# Reshaping a nanobody against head decoration protein

The target, head decoration protein: MLNNTGIKKETYGSGKQILFAVEHQVSMGIVVDQSVGVTEETKKIAKAGTPLTGNIDARGTAFTAATTSTDSNAVGILLHDVDVTVDDNNGAILLFGFVNTNMIDDTTKAKITADVKKALPMITFAAC

The starting nanobody, numbered sequentially like the target: EVQLVESGGRLVRTGGSLRLSCAASGYTSSVYIYGWFRQAPGKEREVVAAILSIGDPGWYADSVKGRFTISRDNAKNTVYLQMNSLKPEDTAVYYCARKNLTYSLGLTSGDFDYWGQGTQVTVSS

The predicted pose of the binder on its target:
Amino acid sequence: MLNNTGIKKETYGSGKQILFAVEHQVSMGIVVDQSVGVTEETKKIAKAGTPLTGNIDARGTAFTAATTSTDSNAVGILLHDVDVTVDDNNGAILLFGFVNTNMIDDTTKAKITADVKKALPMITFAAC
Amino acid sequence: EVQLVESGGRLVRTGGSLRLSCAASGYTSSVYIYGWFRQAPGKEREVVAAILSIGDPGWYADSVKGRFTISRDNAKNTVYLQMNSLKPEDTAVYYCARKNLTYSLGLTSGDFDYWGQGTQVTVSS
Repeated sequence: MLNNTGIKKETYGSGKQILFAVEHQVSMGIVVDQSVGVTEETKKIAKAGTPLTGNIDARGTAFTAATTSTDSNAVGILLHDVDVTVDDNNGAILLFGFVNTNMIDDTTKAKITADVKKALPMITFAAC
Repeated sequence: EVQLVESGGRLVRTGGSLRLSCAASGYTSSVYIYGWFRQAPGKEREVVAAILSIGDPGWYADSVKGRFTISRDNAKNTVYLQMNSLKPEDTAVYYCARKNLTYSLGLTSGDFDYWGQGTQVTVSS
């Protein structure tokens, strides 16, 4: 079954959405490392928009937060919030697409540095 | 070992169209990127288009958006570059390249592992 590995079409109507051209994306399922999560009350949440690093060919090995400085190791952007309160959890990484930075919280948005954008030429970031 | 062979480069007139082909051999189950690069005389090699091994969308440099289309045919292990509305500044040697995505999605020439020998495109007035 390869329907969810990089060929994805969705209509608007899902909840939290950071994309502004949803039909023009390539994303893949991944495991998100618990360390990506930030504490929110009683939960630990990996936030949509977080730049991630990991091995695209071994996505069962959890992805961690990318470095955001010179020579960033980002390989994609976390597509949706992921609850990692209890353990690592399943999420989706964006490899190609169009991100509206106005839909990303300010703390997470600050992680999308010029160096991260340089590492991700196939992702367009815009404030729209 | 991955081997890439480009074909289809030739002389065309300004405003013309041309389709380049890149035949790939060498099996891999990795997710990867095909890229088309070009190098004009006296200039650095630059990426013009890229496509992931999965999904449909292609990425394009600003200088070719709306004129060039990258595509692939998985059954033939072939990647194409359709070039329309050609201009003299598109004159260059065009290279097909491929990289695995293990740790990088970068599109500079240094990011790519496998290269073809190139095919010459010349656009005349």

Every structure and binding outcome here is computed rather than measured.

## Contacts across the CDR loops

The first variant makes the binder replacements Pro57Ile, Trp59Thr, Leu101Phe and Ser104Leu. Pro57 rests on target Val26 and Phe96, while Trp59 covers target Met122 and hydrogen-bonds to the Pro121 backbone. Leu101 meets target Ile56, and Ser104 grazes target Val75. For this variant, binding probably deteriorates sharply. No reliable pose emerges, so the starting nanobody remains the working design.

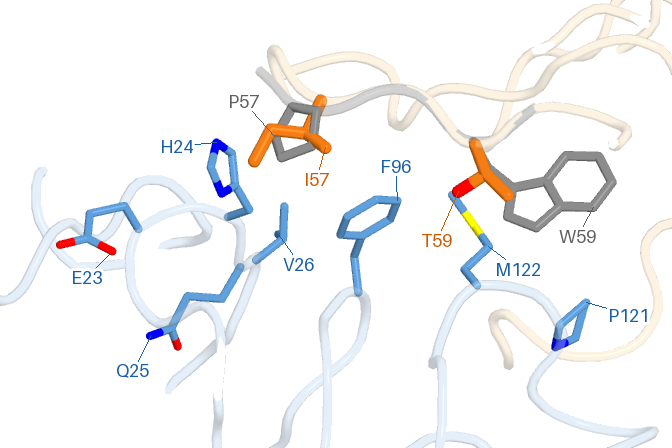
Pro57Ile and Trp59Thr are overlaid on the earlier pose, old side chains gray and new orange, with target residues including Val26, Phe96 and Met122 blue. Dashes in these pictures mark polar contacts in a single prediction; the description keeps to bonds found in a majority of the models.

Val31Asn accompanies Pro57Met. Val31 touches target Met28 and Ile56 and makes a backbone hydrogen bond with Asp57. Put simply, the pair is predicted to leave the binder sticking about as before, and it is not kept. Asn31 makes only glancing contacts, while Met57 meets target His24 and Phe96. New hydrogen bonds from binder Thr102 and Tyr103 may offset the losses.

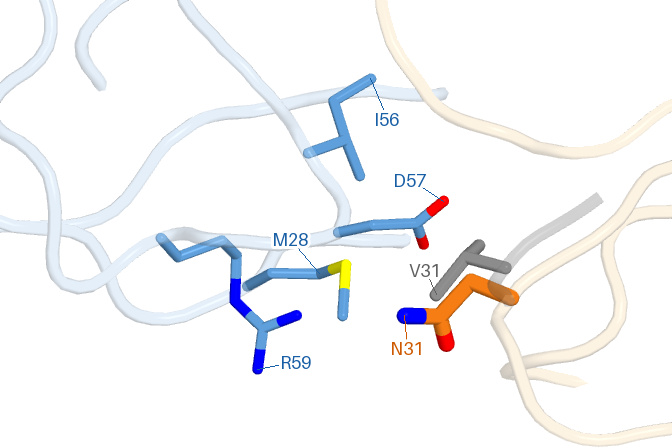
Val31Asn is shown with target Met28, Ile56, Asp57 and Arg59.

Ser30Tyr, Val31Tyr and Ile54Glu alter both binder partners of target Asp57 and an isoleucine lying against target Val26 and Met28. This variant is expected to engage the target far less strongly than the working design. Its pose is uncertain; crowding or charge on a nonpolar patch could be responsible.

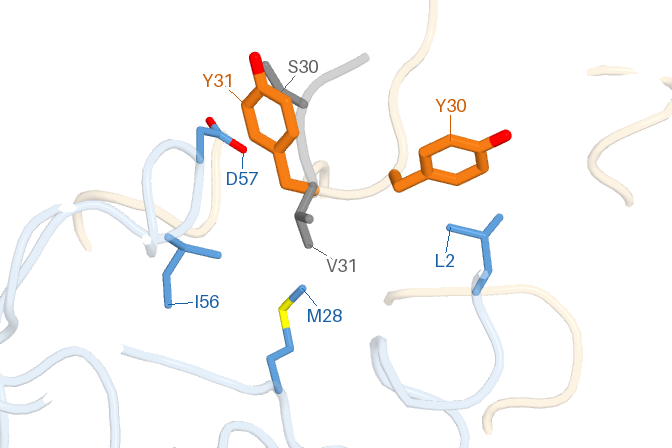
Ser30Tyr and Val31Tyr are overlaid on the earlier pose near target Met28, Ile56 and Asp57.

## CDR3 and the surface around target Val75

Pro57Met returns with Tyr103Gly and Leu105Met. Tyr103 skims target Asn73 and Val75, and Leu105 sits on target Val75 and Leu95. The predicted effect on binding is an improvement, and all three replacements enter the working design. Met105 additionally reaches target Leu120, Met57 adds target His24, and binder Leu101 gains a backbone hydrogen bond with target Ile56. Flexible methionines may fit these surfaces better, although no replacement is isolated.

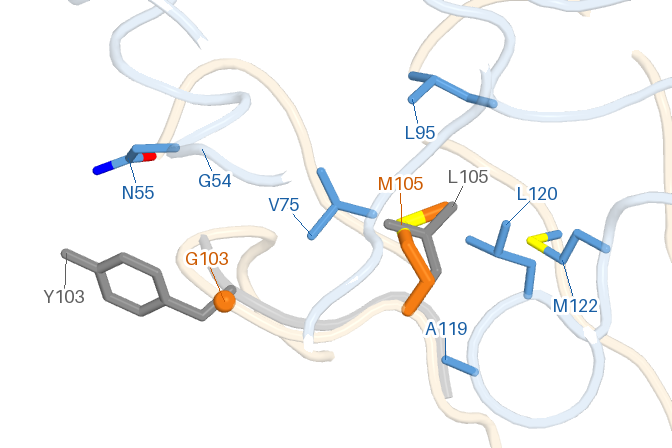
Leu105Met and Tyr103Gly appear with target Val75, Leu95 and Leu120.

Leu101Phe, Thr102Lys and Met105Ile change residues touching target Ile56, Asn55 and the Val75 patch, respectively. The prediction: a much worse binder. Without a dependable pose, poor fit of the bulkier or branched side chains is only a possibility.

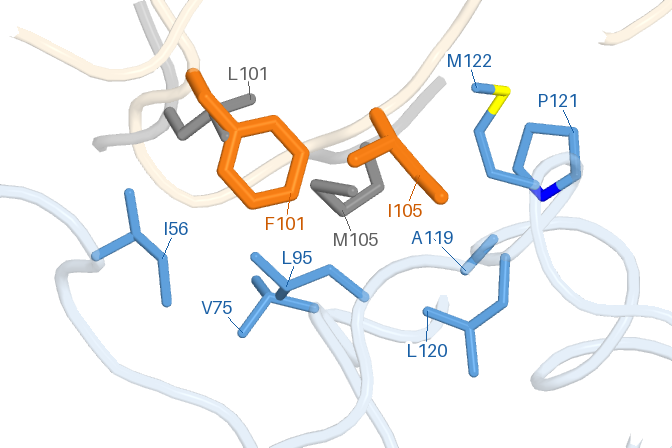
Met105Ile and Leu101Phe appear with target Ile56, Val75 and Leu95.

## CDR1 and the surface around target Met122

Val31Asn now pairs with Ser104Gly. Here Val31 lies against target Met28 and Ile56, and Ser104 brushes target Val75. For this variant, binding probably improves, and both replacements are carried forward. Asn31 keeps target Ile56 and forms backbone and side-chain hydrogen bonds with Asp57, while binder Ile33 and Leu107 settle against target Met122. Asn31 lacks these bonds in its earlier appearance, so its value may depend on the surrounding loops.

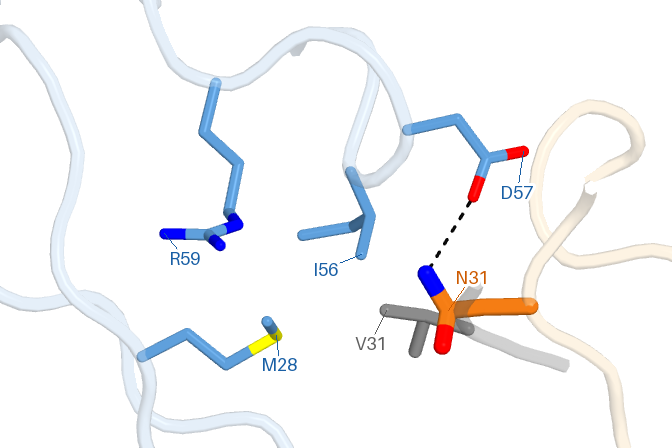
Val31Asn is shown beside target Met28, Ile56 and Asp57.

Next come Ser30Ile, Leu52Asp and Leu107Phe. Ser30 grazes target Asp57, Leu52 bridges target Val26 and Met122, and Leu107 covers target Pro121 and Met122. Put simply, the set is predicted to make the binder stick far less tightly. The pose is unresolved, but burying aspartate between nonpolar residues is plausibly costly.

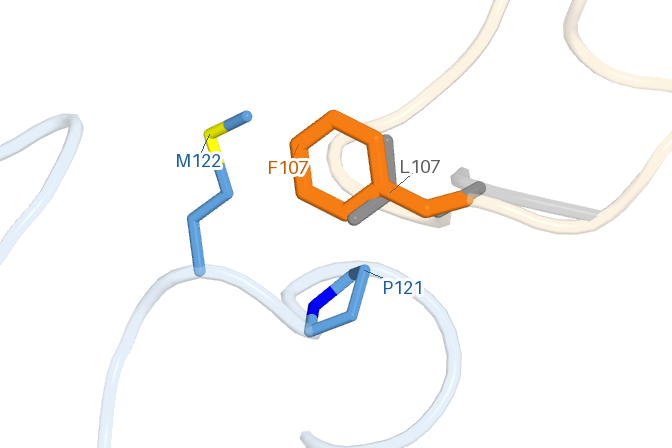
Leu107Phe is overlaid on the earlier pose near target Pro121 and Met122.

Another variant combines Ser30Tyr, Ile33Phe, Ile54Val and Leu107Phe, whose old side chains together touch target Val26, Met28, Asp57, Pro121 and Met122. It is expected to engage the target much less strongly than the working design. No trustworthy pose results; three added rings may be too bulky.

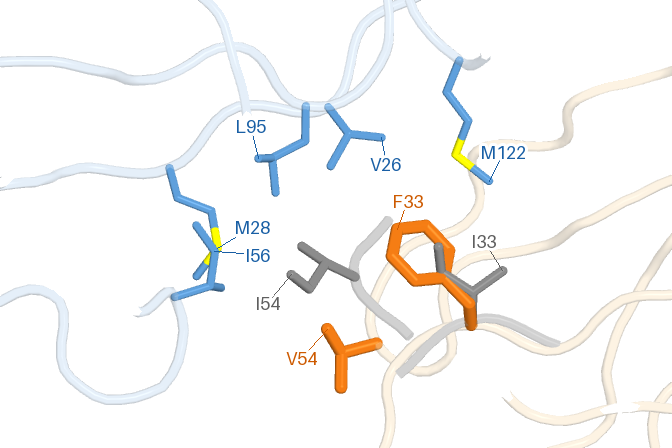
Ile54Val and Ile33Phe are overlaid on the earlier pose near target Val26, Met28 and Met122.

## CDR2 and binder position 105

Ile33Leu, Met57Pro, Gly58Ala and Met105Gly follow. Ile33 touches target Met122; Met57 spans target His24, Val26 and Phe96; Gly58 brushes that phenylalanine; and Met105 meets target Val75 and Leu120. The computed effect on binding is a large reduction. The binder shifts, Pro57 loses target His24, and binder Trp59 loses its hydrogen bond. Gly105 bonds to the backbones of target Ala74 and Ala119, apparently too little compensation.

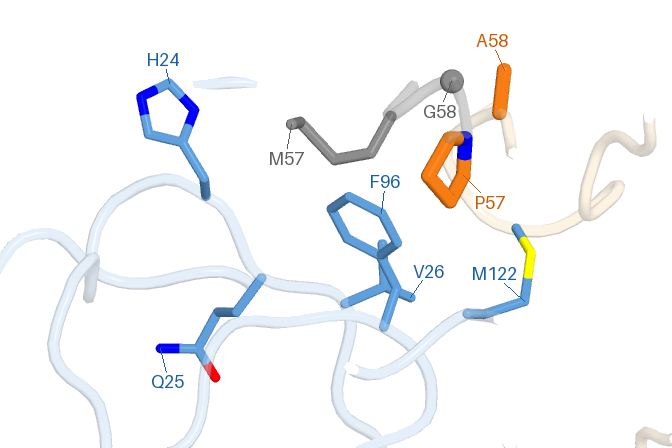
Met57Pro and Gly58Ala appear with target His24, Val26, Phe96 and Met122.

Ile54Met, Gly58Val, Trp59Leu and Leu107Tyr rework the face covering target Val26, Met28, Phe96, Pro121 and Met122. The prediction: a far worse binder. Its placement is uncertain, though leucine cannot supply tryptophan's side-chain hydrogen bond, which may contribute.

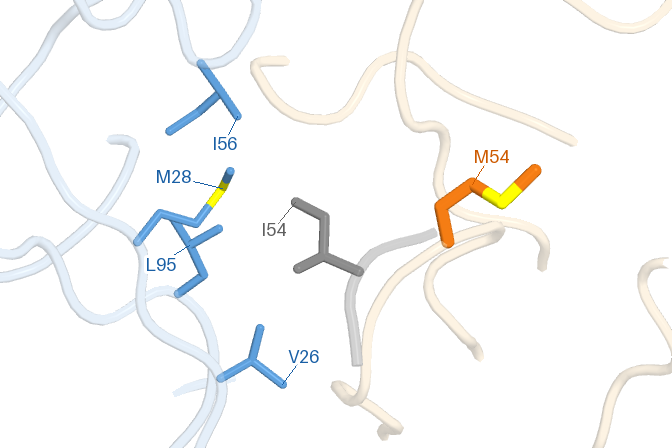
Ile54Met is overlaid on the earlier pose near target Val26 and Met28.

Met57His and Met105Leu exchange the methionines on the target's Phe96 and Val75 patches. For this variant, binding probably deteriorates. His57 hydrogen-bonds to the target's Glu23 backbone but leaves Val26, and Leu105 trades target Leu120 for Leu95. The lost nonpolar contacts may outweigh the gains.

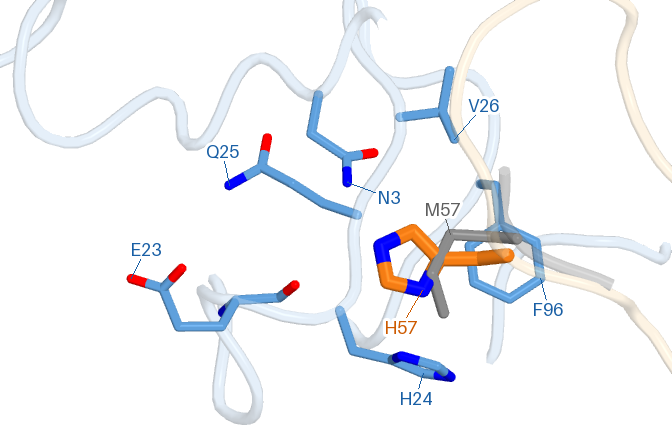
Met57His is shown with target Glu23, His24, Val26 and Phe96.

Asn31Thr, Ile54Glu and Met105Phe replace partners of target Asp57, Val26 and Val75, respectively. Put simply, they are predicted to make the binder stick much less tightly. Thr31 preserves asparagine's contacts, but Glu54 loses target Val26 and Phe105 loses target Leu120. Suspicion therefore falls on these two, particularly the charge on a hydrophobic surface.

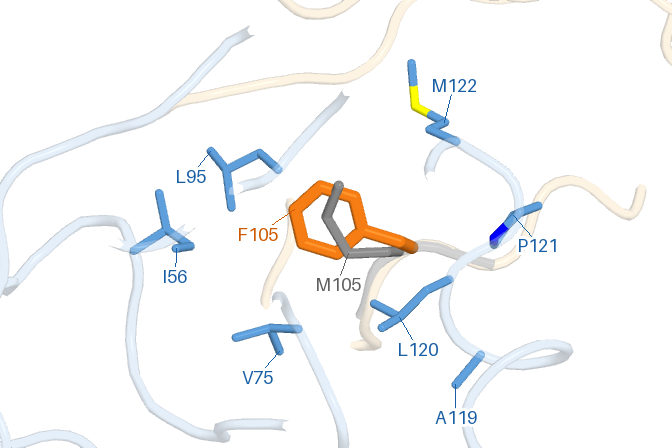
Met105Phe is shown with target Val75, Leu95 and Leu120.

Ile54Glu recurs with Met57Pro, Thr102Lys and Met105Gly. Thr102 only skims target Asn55 and Asp57, whereas the other old residues cover the target's Val26 and Val75 patches. This variant is expected to engage the target far less strongly than the working design. It has no reliable pose, perhaps because so much hydrophobic surface disappears.

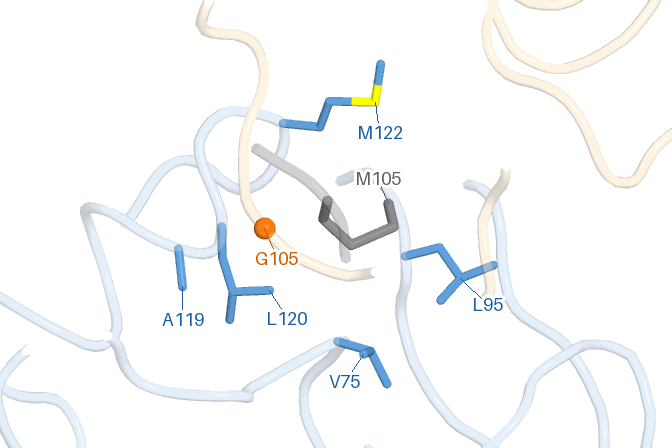
Met105Gly is overlaid on the earlier pose near target Val75 and Leu120.

## The region around target Asp57

Asn31Asp and Gly58Thr change the asparagine bonded to target Asp57 and the glycine beside target Phe96. The predicted effect on binding is a reduction. Thr58 still makes little contact, while Asp31 loses both target Ile56 and Asp57. Repulsion between the two carboxylates is a likely cause.

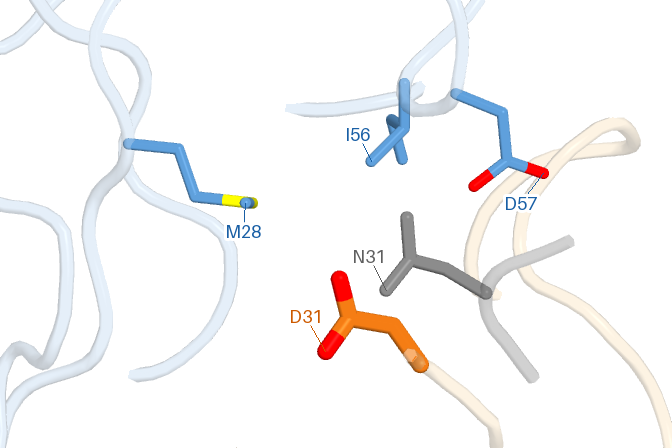
Asn31Asp is shown with target Met28, Ile56 and Asp57.

Ser29Arg, Tyr34Thr, Asn100Ser and Thr108Gly all replace residues lacking persistent target contact. The prediction: a better binder, which becomes the working design. Arg29 forms a salt bridge with target Asp57, although binder Asn31 gives up its backbone hydrogen bond there. Charge pairing is the visible explanation, but the other three replacements could help indirectly.

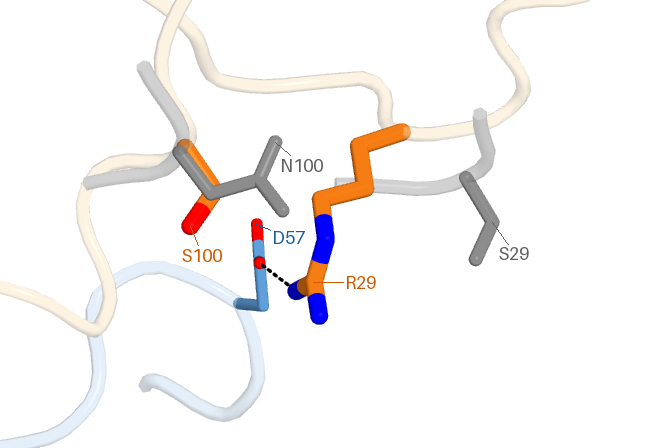
Ser29Arg and Asn100Ser appear with target Asp57.

## Binder positions 57 and 105

Asn31Thr, Met57Pro and Met105Gly revisit the contacts with target Asp57 and the Phe96 and Val75 patches. For this variant, binding probably weakens. Thr31 still bonds to target Asp57, but Pro57 loses target His24, and Gly105 exchanges side-chain packing for a backbone bond with target Ala119. Lost methionine contacts again seem the likeliest reason.

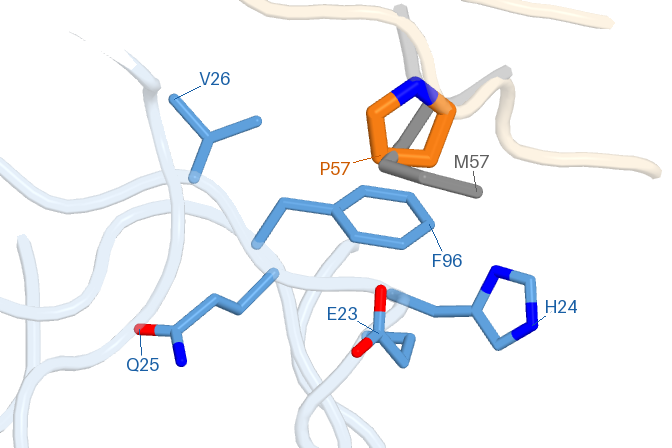
Met57Pro is shown with target His24, Val26 and Phe96.

Met57Gln, Met105Asp and Gly106Gln replace both methionines and a glycine grazing target Ala119 and Pro121. Put simply, the binder is predicted to stick far less tightly. The pose is unresolved, but polar groups probably suit these oily patches poorly.

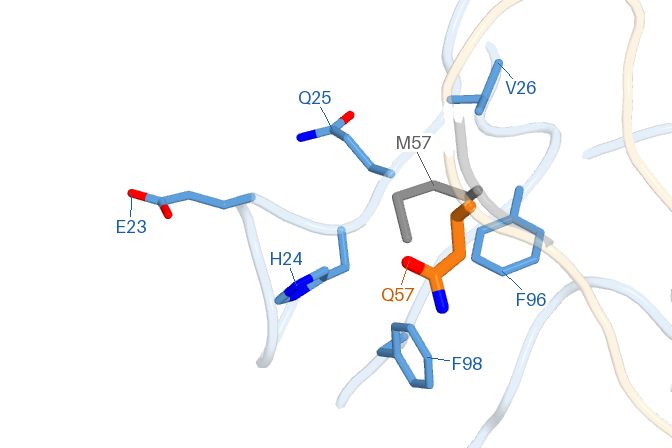
Met57Gln is overlaid on the earlier pose near target His24, Val26 and Phe96.

Asn31Val, Met57Pro and Gly104Ser restore starting residues near target Asp57, Phe96 and Val75, while Met105Lys replaces the side chain on target Val75 and Leu120. This variant is expected to engage the target less strongly than the working design. Lys105 lies instead against target Ser72, Asn73 and Ala119, and Pro57 loses target His24. Lysine's charge may keep it off the nonpolar patch, though the reversions could share responsibility.

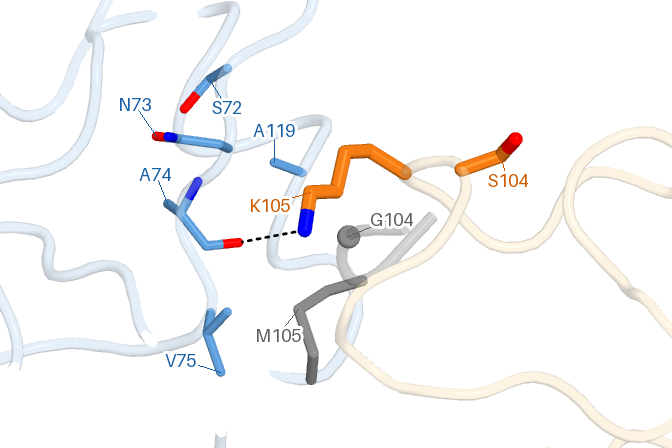
Met105Lys and Gly104Ser appear near target Ser72, Asn73, Val75 and Ala119, with the old binder overlaid on the new pose.

## The whole interface

The best design carries Ser29Arg, Val31Asn, Tyr34Thr, Pro57Met, Asn100Ser, Tyr103Gly, Ser104Gly, Leu105Met and Thr108Gly. Its interface is modelled with confidence, and it is predicted to bind far better than the starting nanobody.

Its sequence: EVQLVESGGRLVRTGGSLRLSCAASGYTRSNYITGWFRQAPGKEREVVAAILSIGDMGWYADSVKGRFTISRDNAKNTVYLQMNSLKPEDTAVYYCARKSLTGGMGLGSGDFDYWGQGTQVTVSS

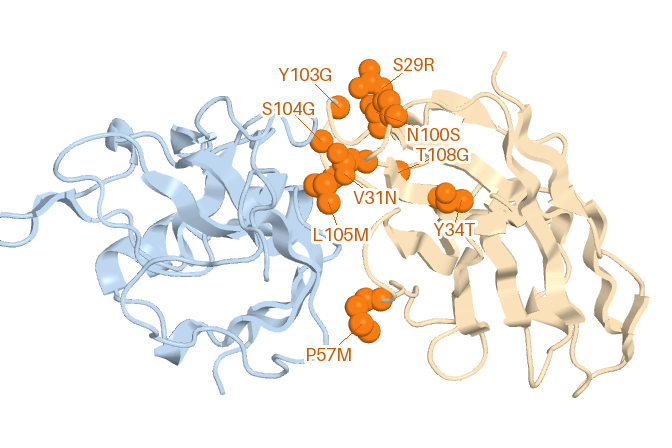
The final complex shows the target in pale blue and the binder in pale orange, with side chains that differ from the start as orange spheres.

The predictions favor a broad hydrophobic face. Binder Ile33, Leu52, Ile54 and Leu107 cover target Val26, Met28, Pro121 and Met122, while Leu101 meets target Ile56 and Trp59 adds a hydrogen bond to the target's Pro121 backbone. Long, flexible, nonpolar side chains are favored at binder positions 57 and 105, where methionines reach target His24, Val26 and Phe96 in one patch and Val75 and Leu120 in another. Opposite target Asp57, the preference is for a positive charge at 29 and a neutral hydrogen-bond donor at 31.

The predictions disfavor variants with acidic residues at binder positions 31, 52 or 54, charge or glycine at 105, aromatic rings at 101 or 107, or loss of Trp59. Because every variant combines replacements, each of these preferences remains an inference.